Minibinder design against a Lysobacter TfoX N-terminal domain-containing protein

The target is a TfoX N-terminal domain-containing protein from Lysobacter.

Target sequence: MPDSKPPRHIPRDGAFSGLSMPAVAHLLADGDRIVGGIARRYGEYALVLGGRVMASTESPGMAIAMLRHARVTLSSGPVPLSIDIAPDLQLPAMEEAASEGMELEAWLAALETERRERADGRGATRQ

Starting binder: MSRVEELLENFLEFLKTLDAEEAKKAKEFFIDMLKDYEGVSEKTLKKYEKEIDKAFEEILKKQ

In silico complex, binder last:
């Protein structure tokens, strides 16, 4: 049986408790356990996993795209992940998309496509 | 400490909190993020991929 318990050393609650600013999105395990998210800090959006900043960006759209990538990559059958995005992140991302002439979902899809193309071009998986 | 070096340290500390299956997925995620990060040369990317692989092997040895 795979380990069905919450990860032993990942904070289950208070993934943002060591940070001085509120979360604007959560990455949730099993629908309710906070394992990460996006925090707003110093004019940036920071991806947080296990109470630690893993990436940051000034772009709210890129913050959502990074969070979506984390959800897809880190999800498993025993521990599905989901995302909850607050208006404090969603609204700026919609404004950013609009400045690109796009609906939010189209903008996020474009960002994901660019990421995949960059990853393919850096030689990670040929064939 | 550069921004990329700080992020690498945070990722390595995160890996230490995970079991082997979780660490395998987290390794894949972070390598993907490094490949997407502007300002990281191919030389630096390969160096950090090796550091991540080494940390992952250490986790496996502790199992």
């Amino acid at each position: 049986m795979p380990d069905s318990k919450p990860p032993r050393h990942i904070p289950r609650d208070g993934a943002f408790s060591g940070l001085s600013m509120p979360a604007v999105a959560h990455l949730l395990a099993d629908g309710d356990r906070i394992v990460g998210g996006i925090a707003r800090r110093y004019g940036e959006y920071a991806l947080v996993l296990g109470g630690r900043v893993m990436a940051s960006t000034e772009s709210p759209g890129m913050a959502i795209a990074m969070l979506r990538h984390a959800r897809v990559t880190l999800s498993s059958g025993p521990v599905p992940l989901s995302i909850d995005i607050a208006p404090d992140l969603q609204l700026p991302a919609m404004e950013e998309a609009a400045s690109e002439g796009m609906e939010l979902e189209a903008w996020l899809a474009a960002l994901e496509t660019e990421r995949r193309e960059r990853a393919d071009g850096r030689g990670a998986t040929r064939q | 400490m550069s921004r990329v070096e700080e992020l690498l340290e945070n990722f390595l500390e995160f890996l230490k909190t995970l079991d082997a299956e979780e660490a395998k997925k987290a390794k894949e995620f972070f390598i993907d993020m490094l490949k997407d990060y502007e300002g990281v040369s191919e030389k630096t990317l390969k160096k950090y991929e090796k550091e991540i692989d080494k940390a992952f092997e250490e986790i496996l040895k502790k199992q």

Every structure and every effect on binding described here is a computed prediction, not a measurement.

1. The first candidate is p.Phe14Tyr, in binder helix 1, where Phe14 rests against target Leu49, Gly50 and Met54. Predicted binding is stronger, and this becomes the current lead. Tyr14 keeps Leu49 and Gly50 but leaves Met54. Elsewhere, binder Met33 reaches target Met66, binder Asp36 gains a salt bridge to target Arg115, and binder Glu42 loses one to target Arg122. The benefit may come from this resettling more than from the hydroxyl itself.

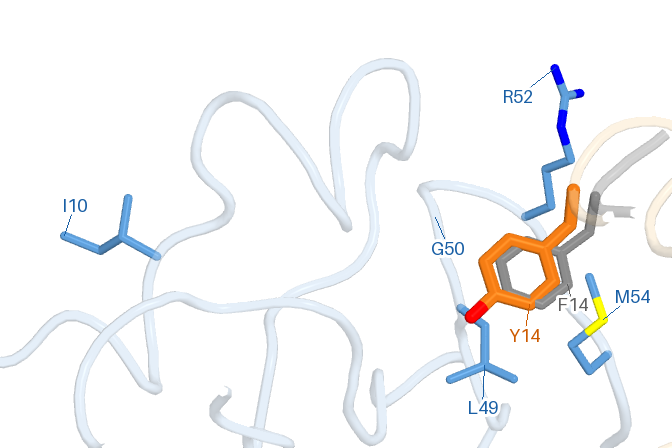
The p.Phe14Tyr site, with the old side chain gray, the new one orange, and target residues including Leu49, Gly50 and Met54 blue. These views use one predicted model apiece and draw its polar contacts as dashes; only those that persist from model to model count as bonds in the text.

2. In helix 2, p.Asp32Glu lengthens a side chain that touches and hydrogen-bonds to target His69. The change is predicted to impair binding severely and is dropped. No reliable complex emerges. The extra methylene may fit poorly beside His69 in this version of the binder.

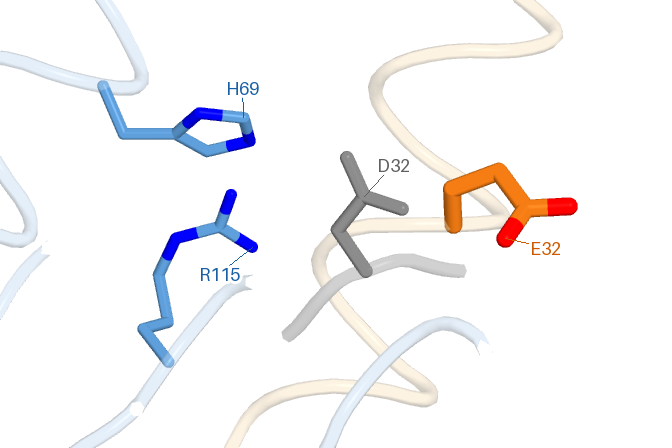
The p.Asp32Glu change beside target His69 and Arg115.

3. Candidate p.Leu7Gly/p.Lys35Asn alters helices 1 and 2. Leu7 lies on target strand residues Val53, Met54 and Ala55, while Lys35 only grazes target Arg122. Predicted binding is far weaker, so the current lead stands. The binder's placement becomes uncertain. Glycine plausibly removes hydrophobic contact and loosens the helix, though the two changes are not separated.

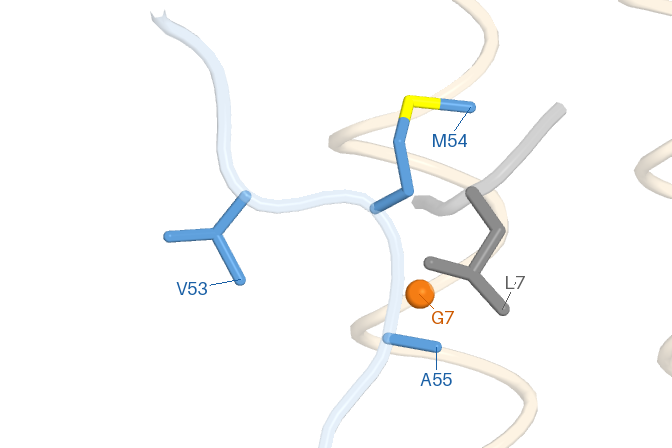
The p.Leu7Gly site with target Val53, Met54 and Ala55.

4. The change p.Glu13Asp shortens a helix 1 residue that leans on target Arg52. It is predicted to be tolerated, with no clear gain, and is not kept. Asp13 still meets Arg52, suggesting that either acid is long enough.

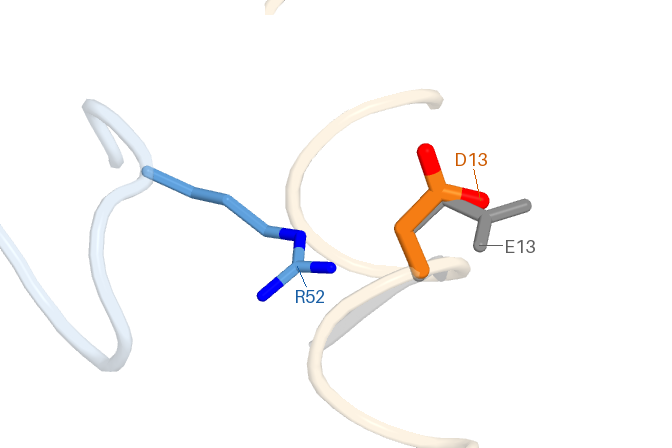
The p.Glu13Asp change next to target Arg52.

5. In p.Phe30Gly/p.Glu42Ala, Phe30 of helix 2 starts against target Met54, and Glu42 of helix 3 just brushes target Gly123. The pair is expected to hurt binding badly and is discarded. There is no dependable bound structure. Losing the ring and putting glycine in a helix seems the likelier cause, but Ala42 may contribute.

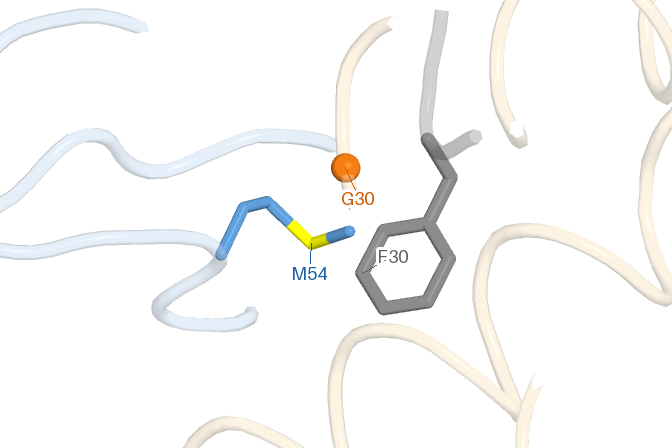
The p.Phe30Gly site with target Met54.

6. Next is p.Tyr14His/p.Glu42Tyr. Tyr14 covers target Leu49 and Gly50, and Glu42 has only its marginal contact with target Gly123. The combination is predicted to be highly damaging, leaving the current lead unchanged. The candidate cannot be placed with confidence. Smaller, more polar histidine may cover Leu49 poorly, although the bulky Tyr42 could also matter.

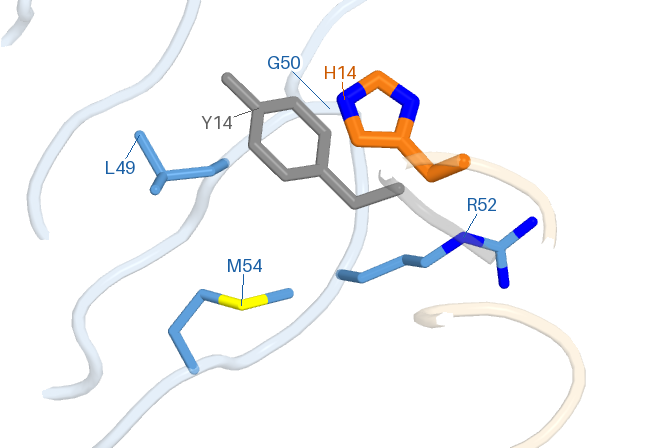
The p.Tyr14His variant laid onto the earlier design's pose, with target Leu49, Gly50, Arg52 and Met54.

7. With p.Asp32Tyr, a ring replaces the acid that hydrogen-bonds to target His69. Predicted binding is weaker, and Asp32 stays. Tyr32 still touches His69 but makes no hydrogen bond, and binder Leu7 slips off target Ala55. Added bulk apparently does not make up for the polar link.

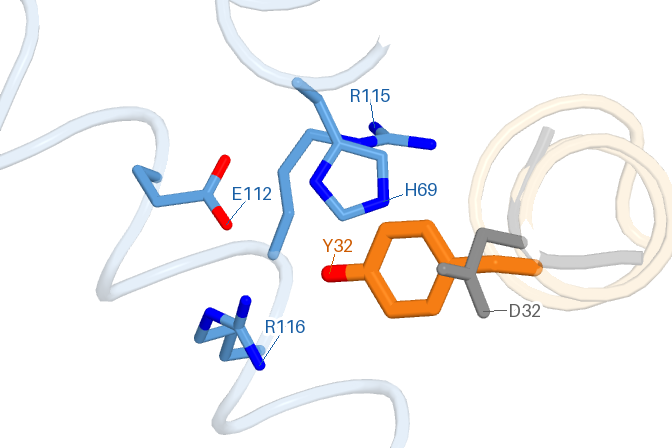
The p.Asp32Tyr change among target His69, Glu112, Arg115 and Arg116.

8. Both changes in p.Met33Leu/p.Glu38Leu fall in helix 2. Met33 contacts target Met66, and Glu38 has no lasting target partner. Together they are predicted to improve binding, and both enter the current lead. Leu33 touches target Leu47, Met54, Ala55 and Met66, while Leu38 skims Ala55 and Ser56. Branched Leu33 probably fills the hydrophobic space between the target's strands and helix better, but neither change is tested alone.

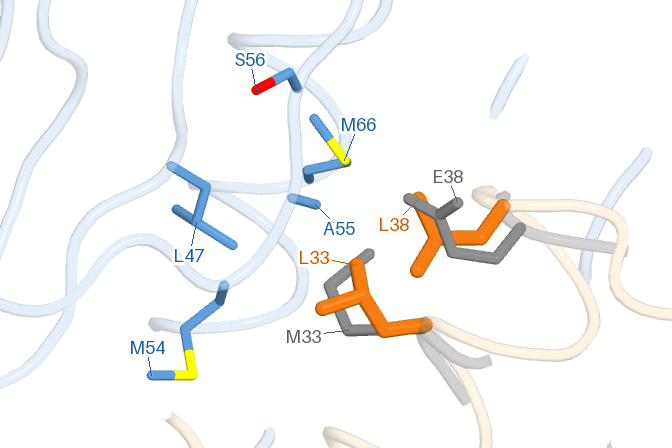
The p.Met33Leu/p.Glu38Leu pair with target Leu47, Met54, Ala55, Ser56 and Met66.

9. The change p.Asp32Glu returns on the current lead, where Asp32 still hydrogen-bonds to target His69. Predicted binding is essentially unchanged, and Asp32 is retained. Glu32 preserves the hydrogen bond, and binder Phe29 adds target Leu74. The contrast with candidate 2 suggests that the new leucines help the interface accommodate a longer acid.

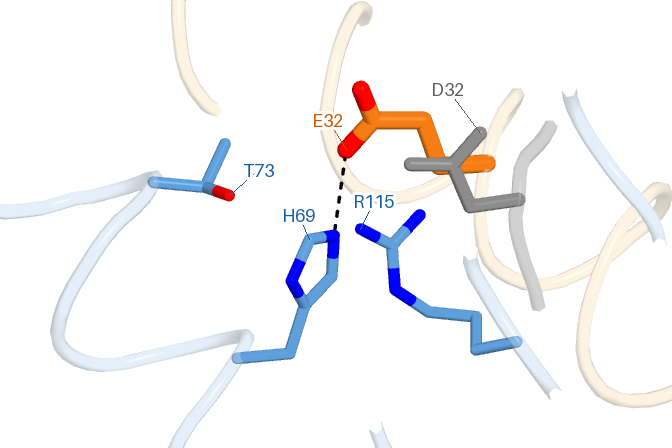
The p.Asp32Glu change with target His69, Thr73 and Arg115.

10. Candidate p.Tyr14Asn/p.Phe29Met replaces two rings. Tyr14 now contacts target Leu49, Gly50 and Met54, and Phe29 in helix 2 sits among target Leu47, Leu49, His69, Ala70 and Thr73. Predicted binding is much weaker, and neither change is kept. No trustworthy arrangement is found. Broad aromatic faces may be needed around Leu49, though either loss could be responsible.

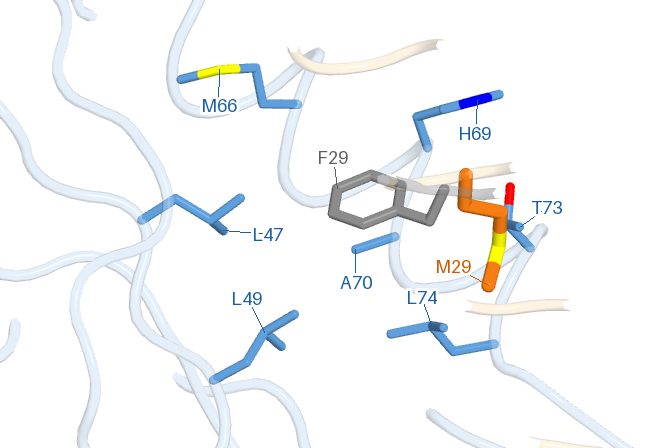
The p.Phe29Met variant laid onto the earlier design's pose, with target residues including Leu47, Leu49, His69 and Thr73.

11. The pair p.Asn10Gly/p.Phe29Gln alters the same pocket residue along with Asn10 of helix 1, which touches target Arg52 and hydrogen-bonds to the backbone of target Val53. It is expected to hurt binding greatly and is set aside. The binding mode is unresolved. A polar amide in a largely hydrophobic pocket and the loss of the Asn10 hydrogen bond are both plausible causes.

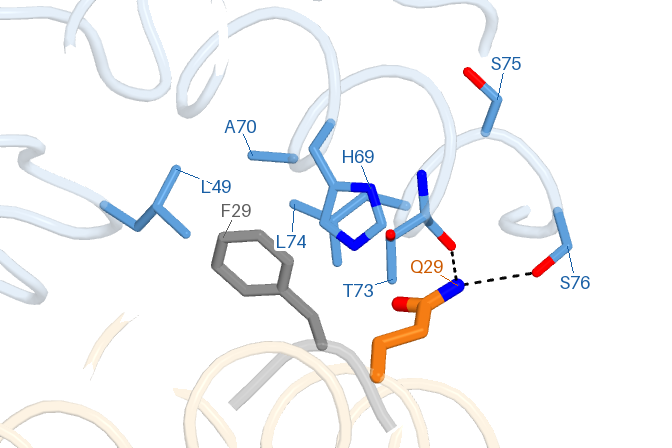
The p.Phe29Gln site with target residues including Leu49, His69, Ala70 and Thr73.

12. In helix 3, p.Phe56Tyr adds a hydroxyl to a residue with no persistent target contact. This is predicted to be advantageous and joins the current lead. Tyr56 also stays off the target, while binder Phe29 picks up target Leu74. A shift in helix packing is possible, but the contacts offer no direct explanation.

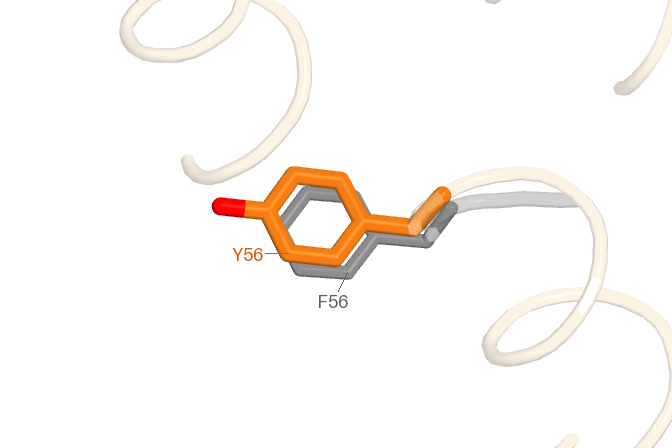
The p.Phe56Tyr site, with no target residue near enough to be drawn.

13. Candidate p.Phe11Val/p.Asp32Asn changes Phe11, which lies on target Met54 from helix 1, and the acid bonded to target His69. It is predicted to impair binding sharply, so the current lead holds. Val11 hardly reaches Met54, and Asn32 touches His69 without a hydrogen bond. Binder Tyr14 and Phe30 gain target Met54 and Leu49 respectively, while binder Leu33 loses target Leu47. The smaller side chain, the missing bond, or both may account for the decline.

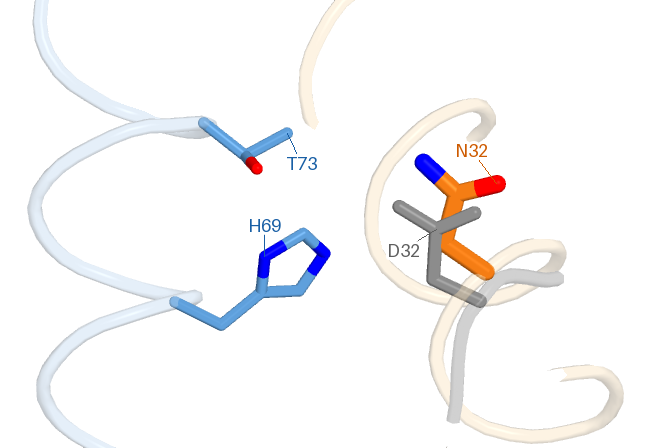
The p.Asp32Asn change beside target His69 and Thr73.

14. The change p.Tyr14Arg puts a charge where the ring meets target Leu49 and Gly50. It is expected to hurt binding and is not adopted. Arg14 holds only Leu49, binder Lys25 loses target Ser76, and binder Phe30 loses target Met54. A flexible, charged chain probably covers this nonpolar patch less well than a ring.

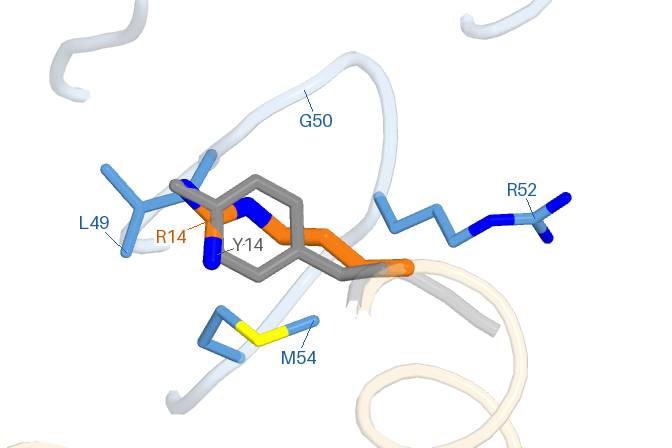
The p.Tyr14Arg change with target Leu49, Gly50, Arg52 and Met54.

15. In p.Leu7Tyr/p.Lys47Glu, Leu7 starts on target Val53, Met54 and Ala55, while binder Lys47 in helix 3 makes no stable target contact. Predicted binding is stronger, and both changes pass into the current lead. Tyr7 keeps the leucine's contacts and hydrogen-bonds to the backbone and side chain of target Ser56. Binder Tyr14 also regains target Met54. The new bonds are the likely reason, though an indirect effect of Glu47, still without a target partner, is not excluded.

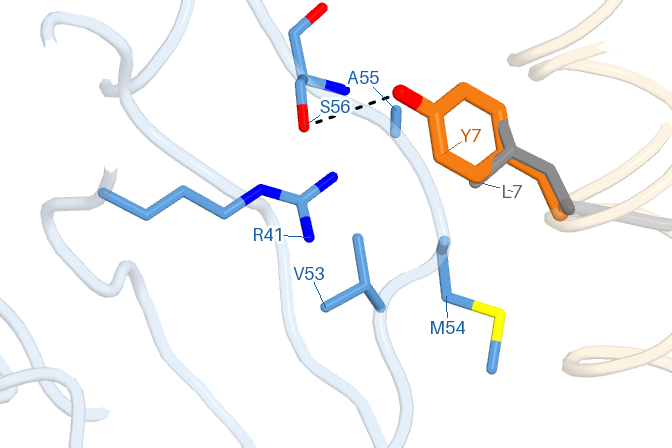
The p.Leu7Tyr change with target Arg41, Val53, Met54, Ala55 and Ser56.

16. Candidate p.Tyr14Phe removes the hydroxyl from the ring over target Leu49, Gly50 and Met54. Predicted binding is about the same, and Tyr14 remains. Phe14 touches the same residues, so the hydroxyl seems dispensable in this background, despite the result for candidate 1.

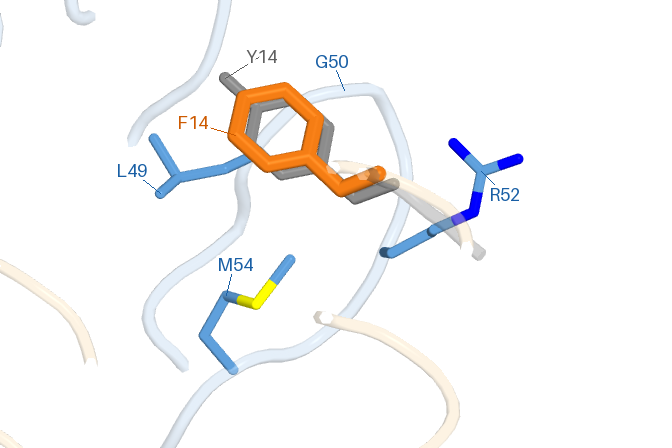
The p.Tyr14Phe change with target Leu49, Gly50, Arg52 and Met54.

The best design is candidate 15, which carries p.Leu7Tyr/p.Phe14Tyr/p.Met33Leu/p.Glu38Leu/p.Lys47Glu/p.Phe56Tyr. Its interface is modelled with confidence, and its predicted binding is far stronger than that of the starting binder.

Final binder: MSRVEEYLENFLEYLKTLDAEEAKKAKEFFIDLLKDYLGVSEKTLKEYEKEIDKAYEEILKKQ

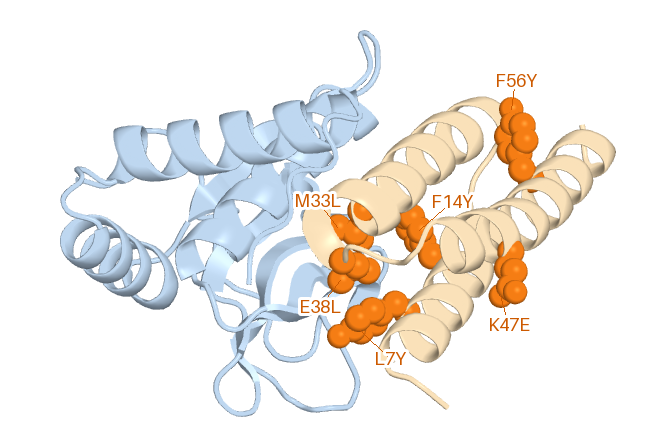
The whole final complex, with the target pale blue, the binder pale orange, and side chains that differ from the start as orange spheres.

The predictions favor a binder that covers the target's hydrophobic Leu47, Leu49, Met54 and Met66 with two helices and adds polar links around them. On binder helix 1, this means Tyr7 reaching target Ser56, and tyrosine or phenylalanine at position 14. On helix 2, it means Leu33 in the hydrophobic patch and an acid at position 32 bonded to target His69, with aspartate the more dependable choice. Binder Asn10, Phe11, Phe29 and Phe30 also look worth keeping, though each is changed only in pairs. Binder Asp36, paired with target Arg115, and Tyr37, lying along the target helix around Met66, complete this part of the modelled interface but are untested. Away from the interface, Tyr56 is favored.

The predictions disfavor arginine at binder position 14 and side chains at position 32 that give up the hydrogen bond. The paired changes also caution against glycine in the contacting helices and against trading the interface rings for smaller or more polar residues.